Design review of a minibinder against a Rhizobium DUF6894 domain-containing protein

This site posed a problem of mixed chemistry: a binder had to cover aromatic and aliphatic side chains on the target's strands while accommodating the acidic face of a neighbouring helix. The target was a DUF6894 domain-containing protein from Rhizobium, possibly one domain of the full protein, and the binder had 94 residues. All structures and binding outcomes described here were computed, not measured.

Target sequence: MKRYFFHVRNGPIFFQDLEGSIVKDLEAAIDEAQRSVKEIVADSTASGKPIGGQQFEIVDEAGIVWAIIQFKAFIPHSGAEALEWI

Starting binder: GKMTEEELVDKLFELMKEFFEENGVDFENEEEVEKLVEEFIEEVVEELKKARKSTRLARIFQRLWNWFGDYGFPGSEEILERIYEVLEEYLQEQ

Computed backbone of the complex, before any changes:
């Protein structure tokens, strides 16, 4: 179990997660962040609202950034393109 | 002291009012604008309470981004950070 921080950034705007969340490991933190992004993108698509350039920055207790997850990467394209890349 | 939810709402409202005034927004009908701002603040506070810890900042960010985008206010990036600072203070005391 490790503590990771799920910061949110869009250019100069930065929301720092000061409490953090305890998860199993880095892979679990990335999975949770991706799940969160998928939920937010789905909600925005259903309401007709755009997704901007925001991203999660997954950071450990030492302040090291381990992953950056861009929200726009989860906006659906044609299904053929998505399958081709996976 | 610990910040109550009512104090949080009041601080957010004053912050938004100051921001509009600093940017030259003339409240032709303060009551109507006040109601819109109050309703938005209630939505933000509700999201803060119900979302998972790992997700809530991202969801609040999206709500702020959409709301200020819908109303087209210049300088909205700065106000997002100022609102976040108030929210962070409240969360650290809980």
């Amino acid at each position: 179990m490790k503590r990771y921080f799920f910061h949110v950034r869009n250019g100069p705007i930065f929301f720092q997660d000061l409490e953090g969340s305890i998860v199993k490991d880095l892979e679990a933190a990335i999975d949770e962040a991706q799940r969160s992004v998928k939920e937010i993108v789905a909600d925005s698509t259903a309401s007709g609202k755009p997704i901007g350039g925001q991203q999660f920055e997954i950071v450990d207790e030492a302040g090291i950034v381990w992953a950056i997850i861009q929200f726009k990467a989860f906006i659906p394209h044609s299904g053929a393109e998505a399958l081709e890349w996976i | 002291g610990k910040m109550t939810e009512e104090e949080l709402v009041d601080k957010l409202f004053e912050l938004m009012k100051e921001f509009f005034e600093e940017n030259g927004v003339d409240f032709e009908n303060e009551e109507e604008v006040e109601k819109l701002v109050e309703e938005f603040i209630e939505e933000v506070v509700e999201e803060l309470k119900k979302a998972r810890k790992s997700t809530r900042l991202a969801r609040i960010f999206q709500r702020l981004w959409n709301w200020f985008g819908d109303y087209g206010f210049p300088g909205s990036e700065e106000i997002l950070e100022r609102i976040y600072e108030v929210l962070e203070e409240y969360l650290q005391e809980q």

In the starting model, binder helix 3 lay between the target's helix and strands, while helix 4 ran beside target Ile13 to Leu18. Every replacement was made in the binder, and each trial was compared with the baseline, the best design up to that point.

Trial 1. With p.Ser54Ile + p.Ala58Ile + p.Asn66Glu + p.Glu77Met, predicted binding was far weaker. No reliable complex emerged, so new contacts could not be read. In helix 3, Ser54 had hydrogen-bonded to target Glu32, and Ala58 had rested against target Phe56 and Phe71. Two larger, branched side chains may have crowded that face, but the four replacements could not be separated.

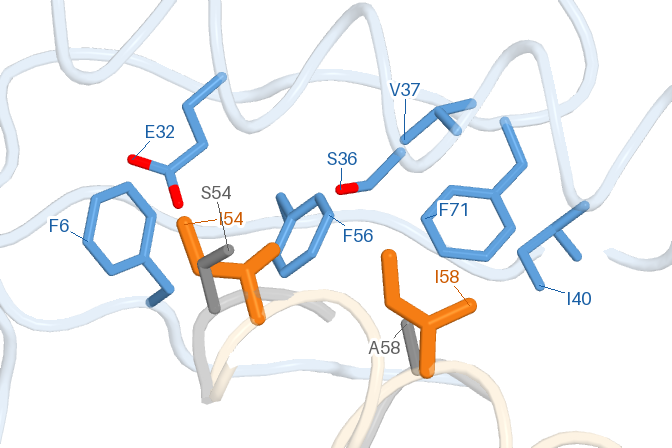
Binder p.Ser54Ile and p.Ala58Ile near target Phe6, Glu32, Phe56 and Phe71, with old side chains gray, new ones orange and target residues blue. These views use one predicted model apiece and draw its polar contacts as dashes; the text follows the consensus of the predictions, so the two can differ.

Trial 2. The combination p.Arg56Gln + p.Arg59Lys + p.Leu80Phe + p.Tyr84Phe scored far below the baseline and gave no dependable placement. Binder Arg56 had formed a salt bridge with target Glu19, and Arg59 had bridged to target Glu39 and Asp43. Glutamine removed a charge, lysine offered fewer hydrogen-bonding directions, and phenylalanine lacked Tyr84's hydroxyl. Any of these might have contributed.

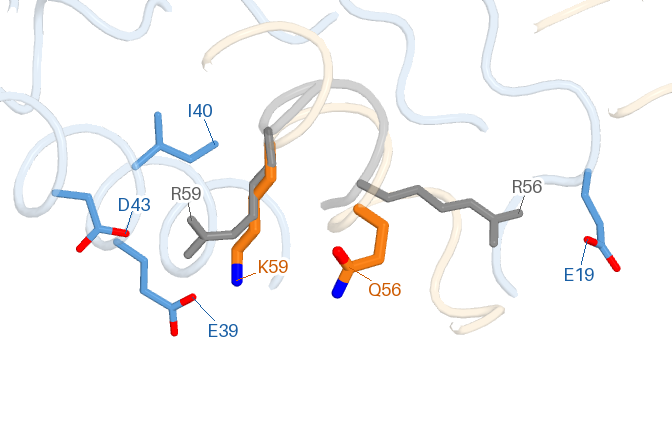
Binder p.Arg59Lys and p.Arg56Gln with target Glu19, Glu39, Ile40 and Asp43.

Trial 3. A design carrying p.Arg52Pro + p.Trp65Tyr + p.Leu80Met + p.Tyr84Leu underperformed in silico. Proline in the binder loop made no lasting contact, giving up Arg52's salt bridges to target Glu32 and Glu39, and Tyr65 only grazed the target. In helix 4, Met80 reached target Ile13, while Leu84 kept target Phe15 but lost the hydrogen bond to the target's Gln16 backbone. The added packing perhaps failed to offset the polar losses.

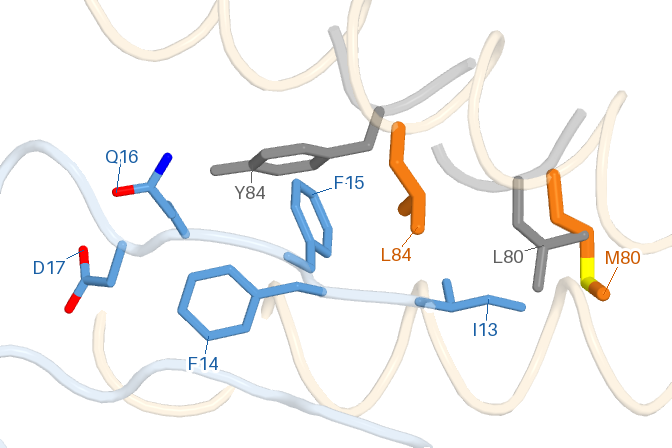
Binder p.Tyr84Leu and p.Leu80Met beside target Ile13 to Asp17.

Trial 4. On its own, p.Ala58Ile was predicted to be severely damaging. The binder no longer settled into a credible position. Alanine's methyl group had already touched target Phe56 and Phe71, so there was probably no room for isoleucine, however hydrophobic the surroundings. This replacement could have sufficed to explain trial 1.

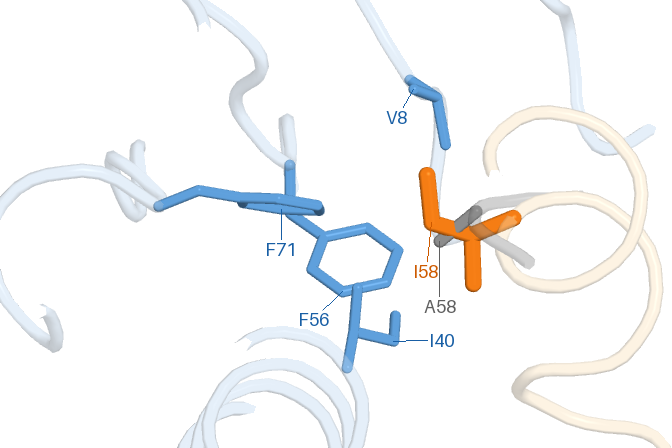
Binder p.Ala58Ile among target Val8, Ile40, Phe56 and Phe71.

Trial 5. The set p.Arg52Lys + p.Lys53Asn + p.Leu80Tyr + p.Tyr84Glu was predicted to be tolerated, scoring about level with the baseline, and was not kept. Binder Lys52 left target Glu32 and Glu39, and Asn53 lost the salt bridge to target Glu19. Meanwhile, Tyr80 packed against target Ile13, and Glu84 hydrogen-bonded to both the backbone and side chain of target Gln16. Gains on helix 4 may have balanced the lost charge pairs.

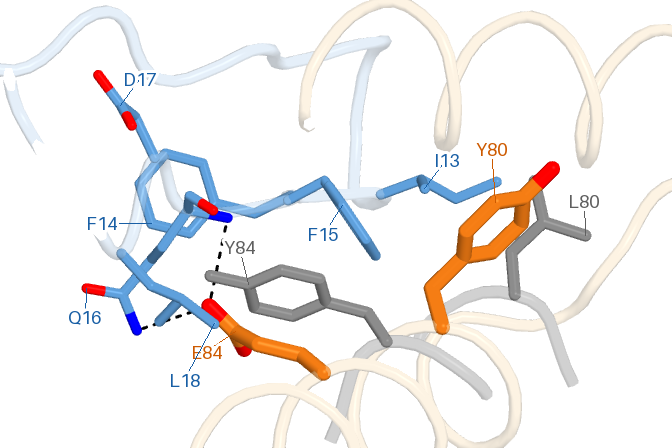
Binder p.Tyr84Glu and p.Leu80Tyr alongside target Ile13 to Leu18.

Trial 6. Predicted binding fell sharply with p.Ser54Tyr + p.Arg59Trp + p.Glu77Arg + p.Leu80Ile. The resulting pose was too uncertain to interpret. Tyrosine put a large ring where serine had fitted beside target Phe6 and Glu32, and tryptophan removed the charge facing target Glu39 and Asp43. Both were plausible causes, though neither was isolated.

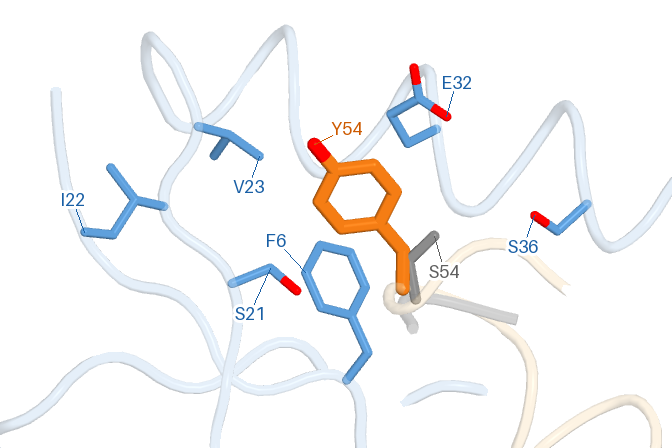
Binder p.Ser54Tyr near target Phe6, Ser21, Glu32 and Ser36.

Trial 7. The single replacement p.Arg59Gly scored far below the baseline. No convincing complex remained. Glycine could supply neither arginine's salt bridges to target Glu39 and Asp43 nor its packing on target Ile40, and might also have loosened helix 3. Together with the lysine and tryptophan combinations, this suggested that arginine was an anchor.

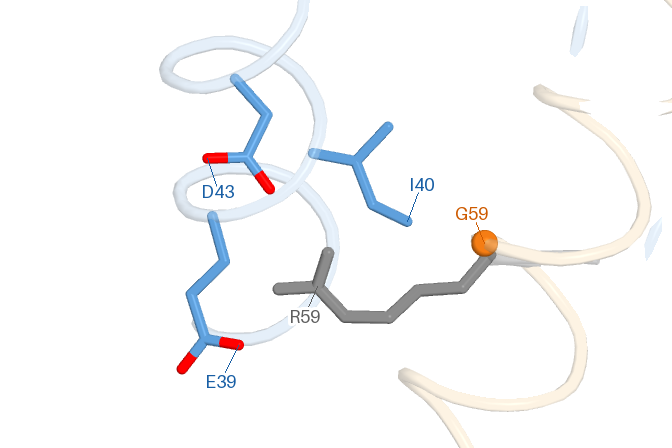
Binder p.Arg59Gly opposite target Glu39, Ile40 and Asp43.

Trial 8. With p.Trp65Tyr, predicted binding was essentially unchanged, and the baseline stood. Tryptophan, on helix 3, had lain against target Asn10, whereas tyrosine leaned on target Gly52. Either ring seemed able to find a surface here, making this replacement a less likely cause of the decline in trial 3.

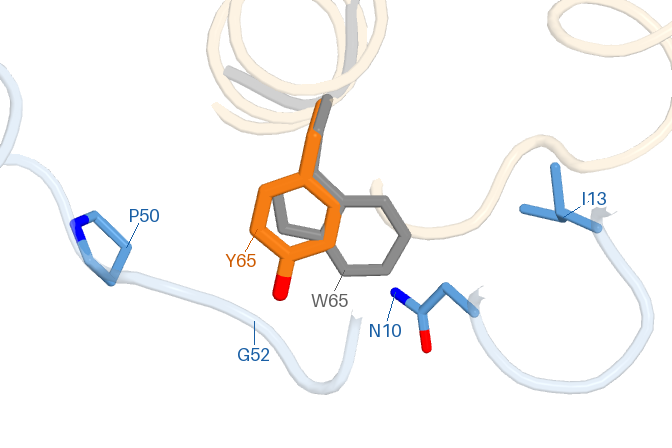
Binder p.Trp65Tyr with target Asn10, Ile13, Pro50 and Gly52.

Trial 9. Combining p.Lys53Arg + p.Leu64Trp + p.Trp65Val + p.Tyr84Gln was predicted to be highly damaging. The binder's placement became unreliable. Tryptophan added bulk where Leu64 had met target Phe15, valine removed the ring beside target Asn10, and glutamine removed another beside target Phe15 and Gln16. Packing along the strand may have suffered, but no single cause could be assigned.

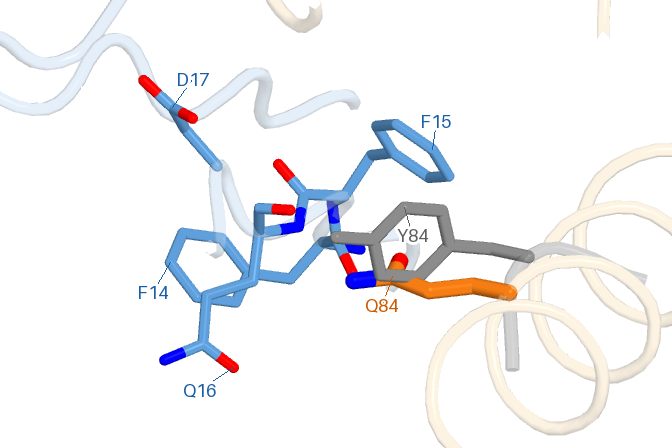
Binder p.Tyr84Gln next to target Phe14, Phe15, Gln16 and Asp17.

Trial 10. The design with p.Lys53Arg + p.Thr55Gly + p.Glu77Val + p.Tyr84Gln underperformed by a wide margin in silico. Despite keeping its charge, binder Arg53 lost the salt bridge to target Glu19. Gly55 could not reproduce threonine's hydrogen bond to target Ser36, and Gln84 lost the bond to the target's Gln16 backbone, while Val77 still touched target Ile13. These polar losses may have added up.

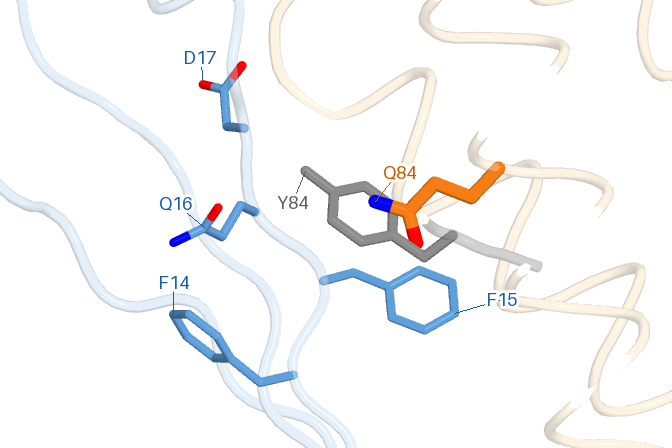
Binder p.Tyr84Gln against the target strand and loop from Phe14 to Asp17.

Trial 11. Predicted binding was stronger with p.Ala58Gly, which entered the baseline. Glycine only brushed target Val8, Ile40, Phe56 and Phe71, but binder Thr55 now packed against target Phe6 and Phe56. The gain came although binder Arg52 lost its salt bridge to target Glu32. Removing the methyl group probably let helix 3 seat more comfortably, consistent with the result for isoleucine.

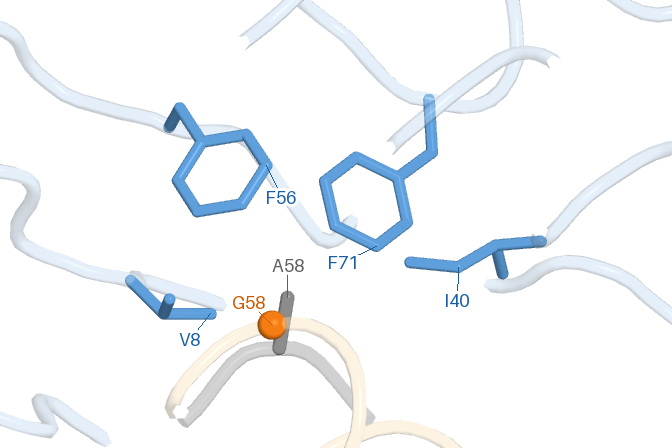
Binder p.Ala58Gly facing target Val8, Ile40, Phe56 and Phe71.

Trial 12. Introduced alone, p.Ser54Val scored below the new baseline. Valine packed against target Phe6 and Glu32 but could not make serine's hydrogen bond to the latter. Binder Thr55 also withdrew from target Phe6 and Phe56, regaining its bond to target Ser36, and binder Arg52 paired with target Glu32 again. In this background, the exchange appeared unfavorable.

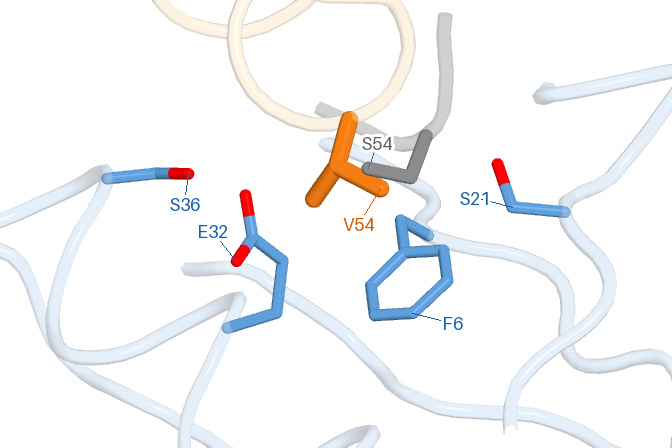
Binder p.Ser54Val with target Phe6, Ser21, Glu32 and Ser36.

Trial 13. The replacement p.Glu81Trp made predicted binding much weaker. Glutamate, on helix 4, had only skimmed target Pro12 and Ile13, while tryptophan packed against target Phe14 and Phe15. The contacts did not explain the loss, and showed that extra aromatic packing was no guarantee of a better prediction.

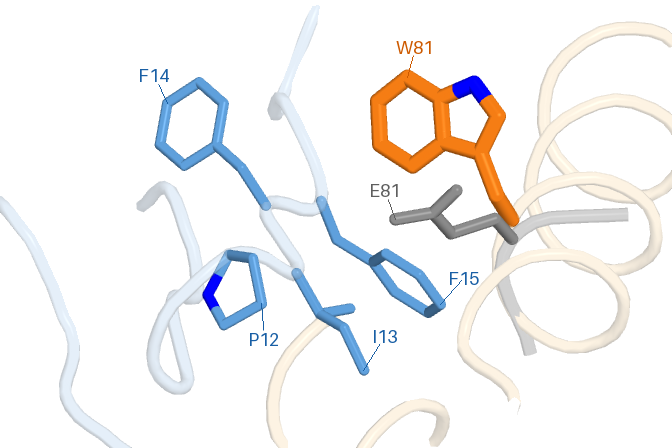
Binder p.Glu81Trp beside target Pro12, Ile13, Phe14 and Phe15.

Trial 14. Together, p.Gln62Asn + p.Asn66Arg + p.Glu81Leu + p.Gln92Asp scored well below the baseline, a large decline. Binder Asn62 and Arg66 added hydrogen bonds to target Ser44 and Ser47, respectively. However, Arg66 placed a positive charge beside target Lys49, Leu81 hardly reached target Phe14, and Asp92 lost contact with target Leu18. Charge repulsion was one possible cause among several.

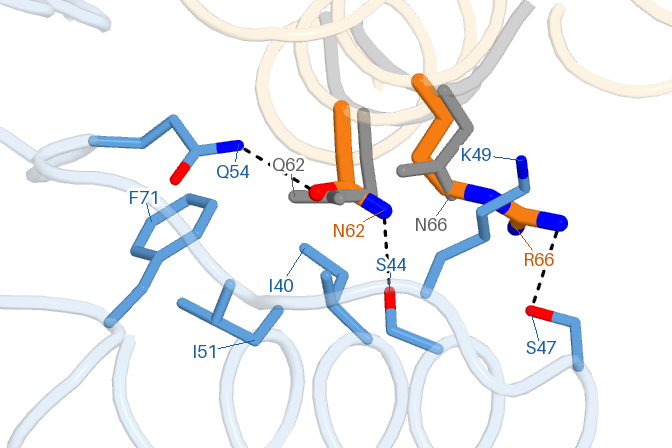
Binder p.Gln62Asn and p.Asn66Arg near target Ile40, Ser44, Ser47, Lys49 and Gln54.

Trial 15. The group p.Ser54Val + p.Asn66Glu + p.Glu77Ala + p.Tyr84Leu outperformed the baseline in silico, and all four were carried forward. Binder Glu66 formed a salt bridge with target Lys49, and Val54 reached target Phe56 as well as Phe6 and Glu32. Ala77 made little contact with target Ile13, and Leu84 retained target Phe15 without the backbone hydrogen bond. The new charge pair was a plausible contributor, but no replacement earned individual credit, least of all valine, which had scored lower alone.

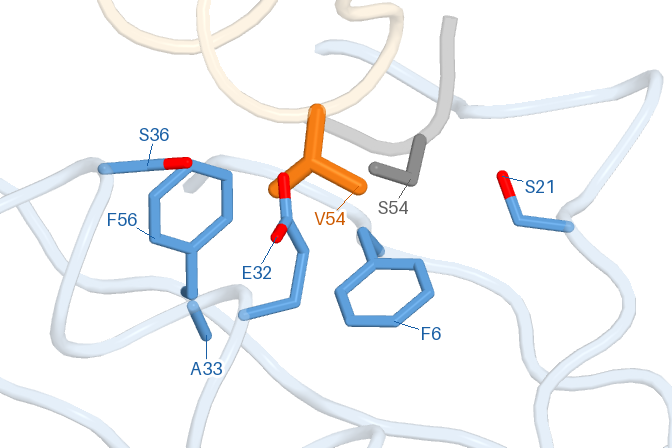
Binder p.Ser54Val near target Phe6, Glu32, Ser36 and Phe56.

Trial 16. The replacement p.Glu81Asn was predicted to be advantageous and was kept. Glutamate had simply rested on target Ile13, whereas asparagine hydrogen-bonded to the backbone of target Pro12 and Phe14. Its short amide could both donate and accept hydrogen bonds, which probably suited this exposed strand edge. Neither the tryptophan nor the leucine tried earlier had made those bonds.

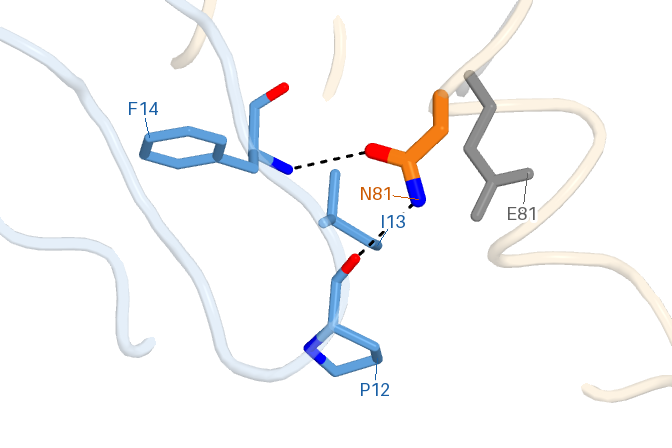
Binder p.Glu81Asn with target Pro12, Ile13 and Phe14.

The best design overall carried p.Ser54Val + p.Ala58Gly + p.Asn66Glu + p.Glu77Ala + p.Glu81Asn + p.Tyr84Leu. It scored far above the starting binder, and its interface was predicted with confidence.

Final binder: GKMTEEELVDKLFELMKEFFEENGVDFENEEEVEKLVEEFIEEVVEELKKARKVTRLGRIFQRLWEWFGDYGFPGSAEILNRILEVLEEYLQEQ

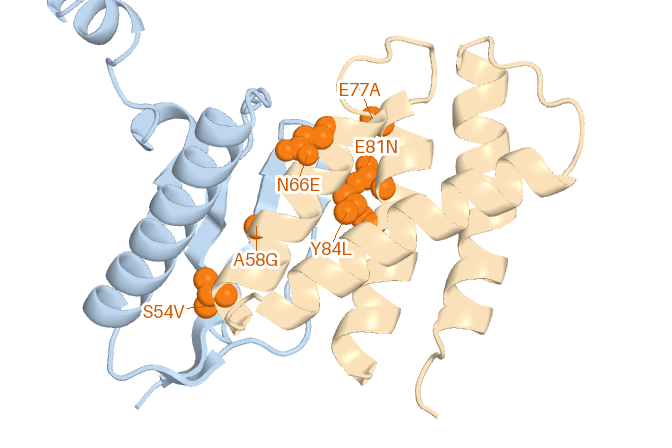
The whole final complex, with the target pale blue, the binder pale orange and side chains that differ from the start as orange spheres.

The predictions favored a close-fitting helix 3 and a helix 4 that engaged the target's strand edge. Single replacements gave the firmest guidance: glycine at binder position 58, facing target Phe56 and Phe71; arginine at 59, across target Ile40 to Asp43; and asparagine at 81, against the target's Pro12 and Phe14 backbone. Either tryptophan or tyrosine served at 65.

Less directly, the models favored nonpolar cover for target Phe15, supplied by binder Leu57, Ile60, Phe61, Leu84, Leu87 and Leu91. Phe61, never varied, also reached target Val8 and Ile13. Binder Thr55 and Gln62 provided hydrogen bonds to target Ser36 and Gln54, respectively. Glutamate at 66 appeared compatible with target Lys49, although their salt bridge did not persist in the final model. Binder Arg52 and Lys53 paired with target acids but were replaceable in one combination, and valine at 54 depended on context.

The predictions disfavored bulk at binder positions 58 and 81, loss of Arg59, and adding hydrophobic contact without regard to fit.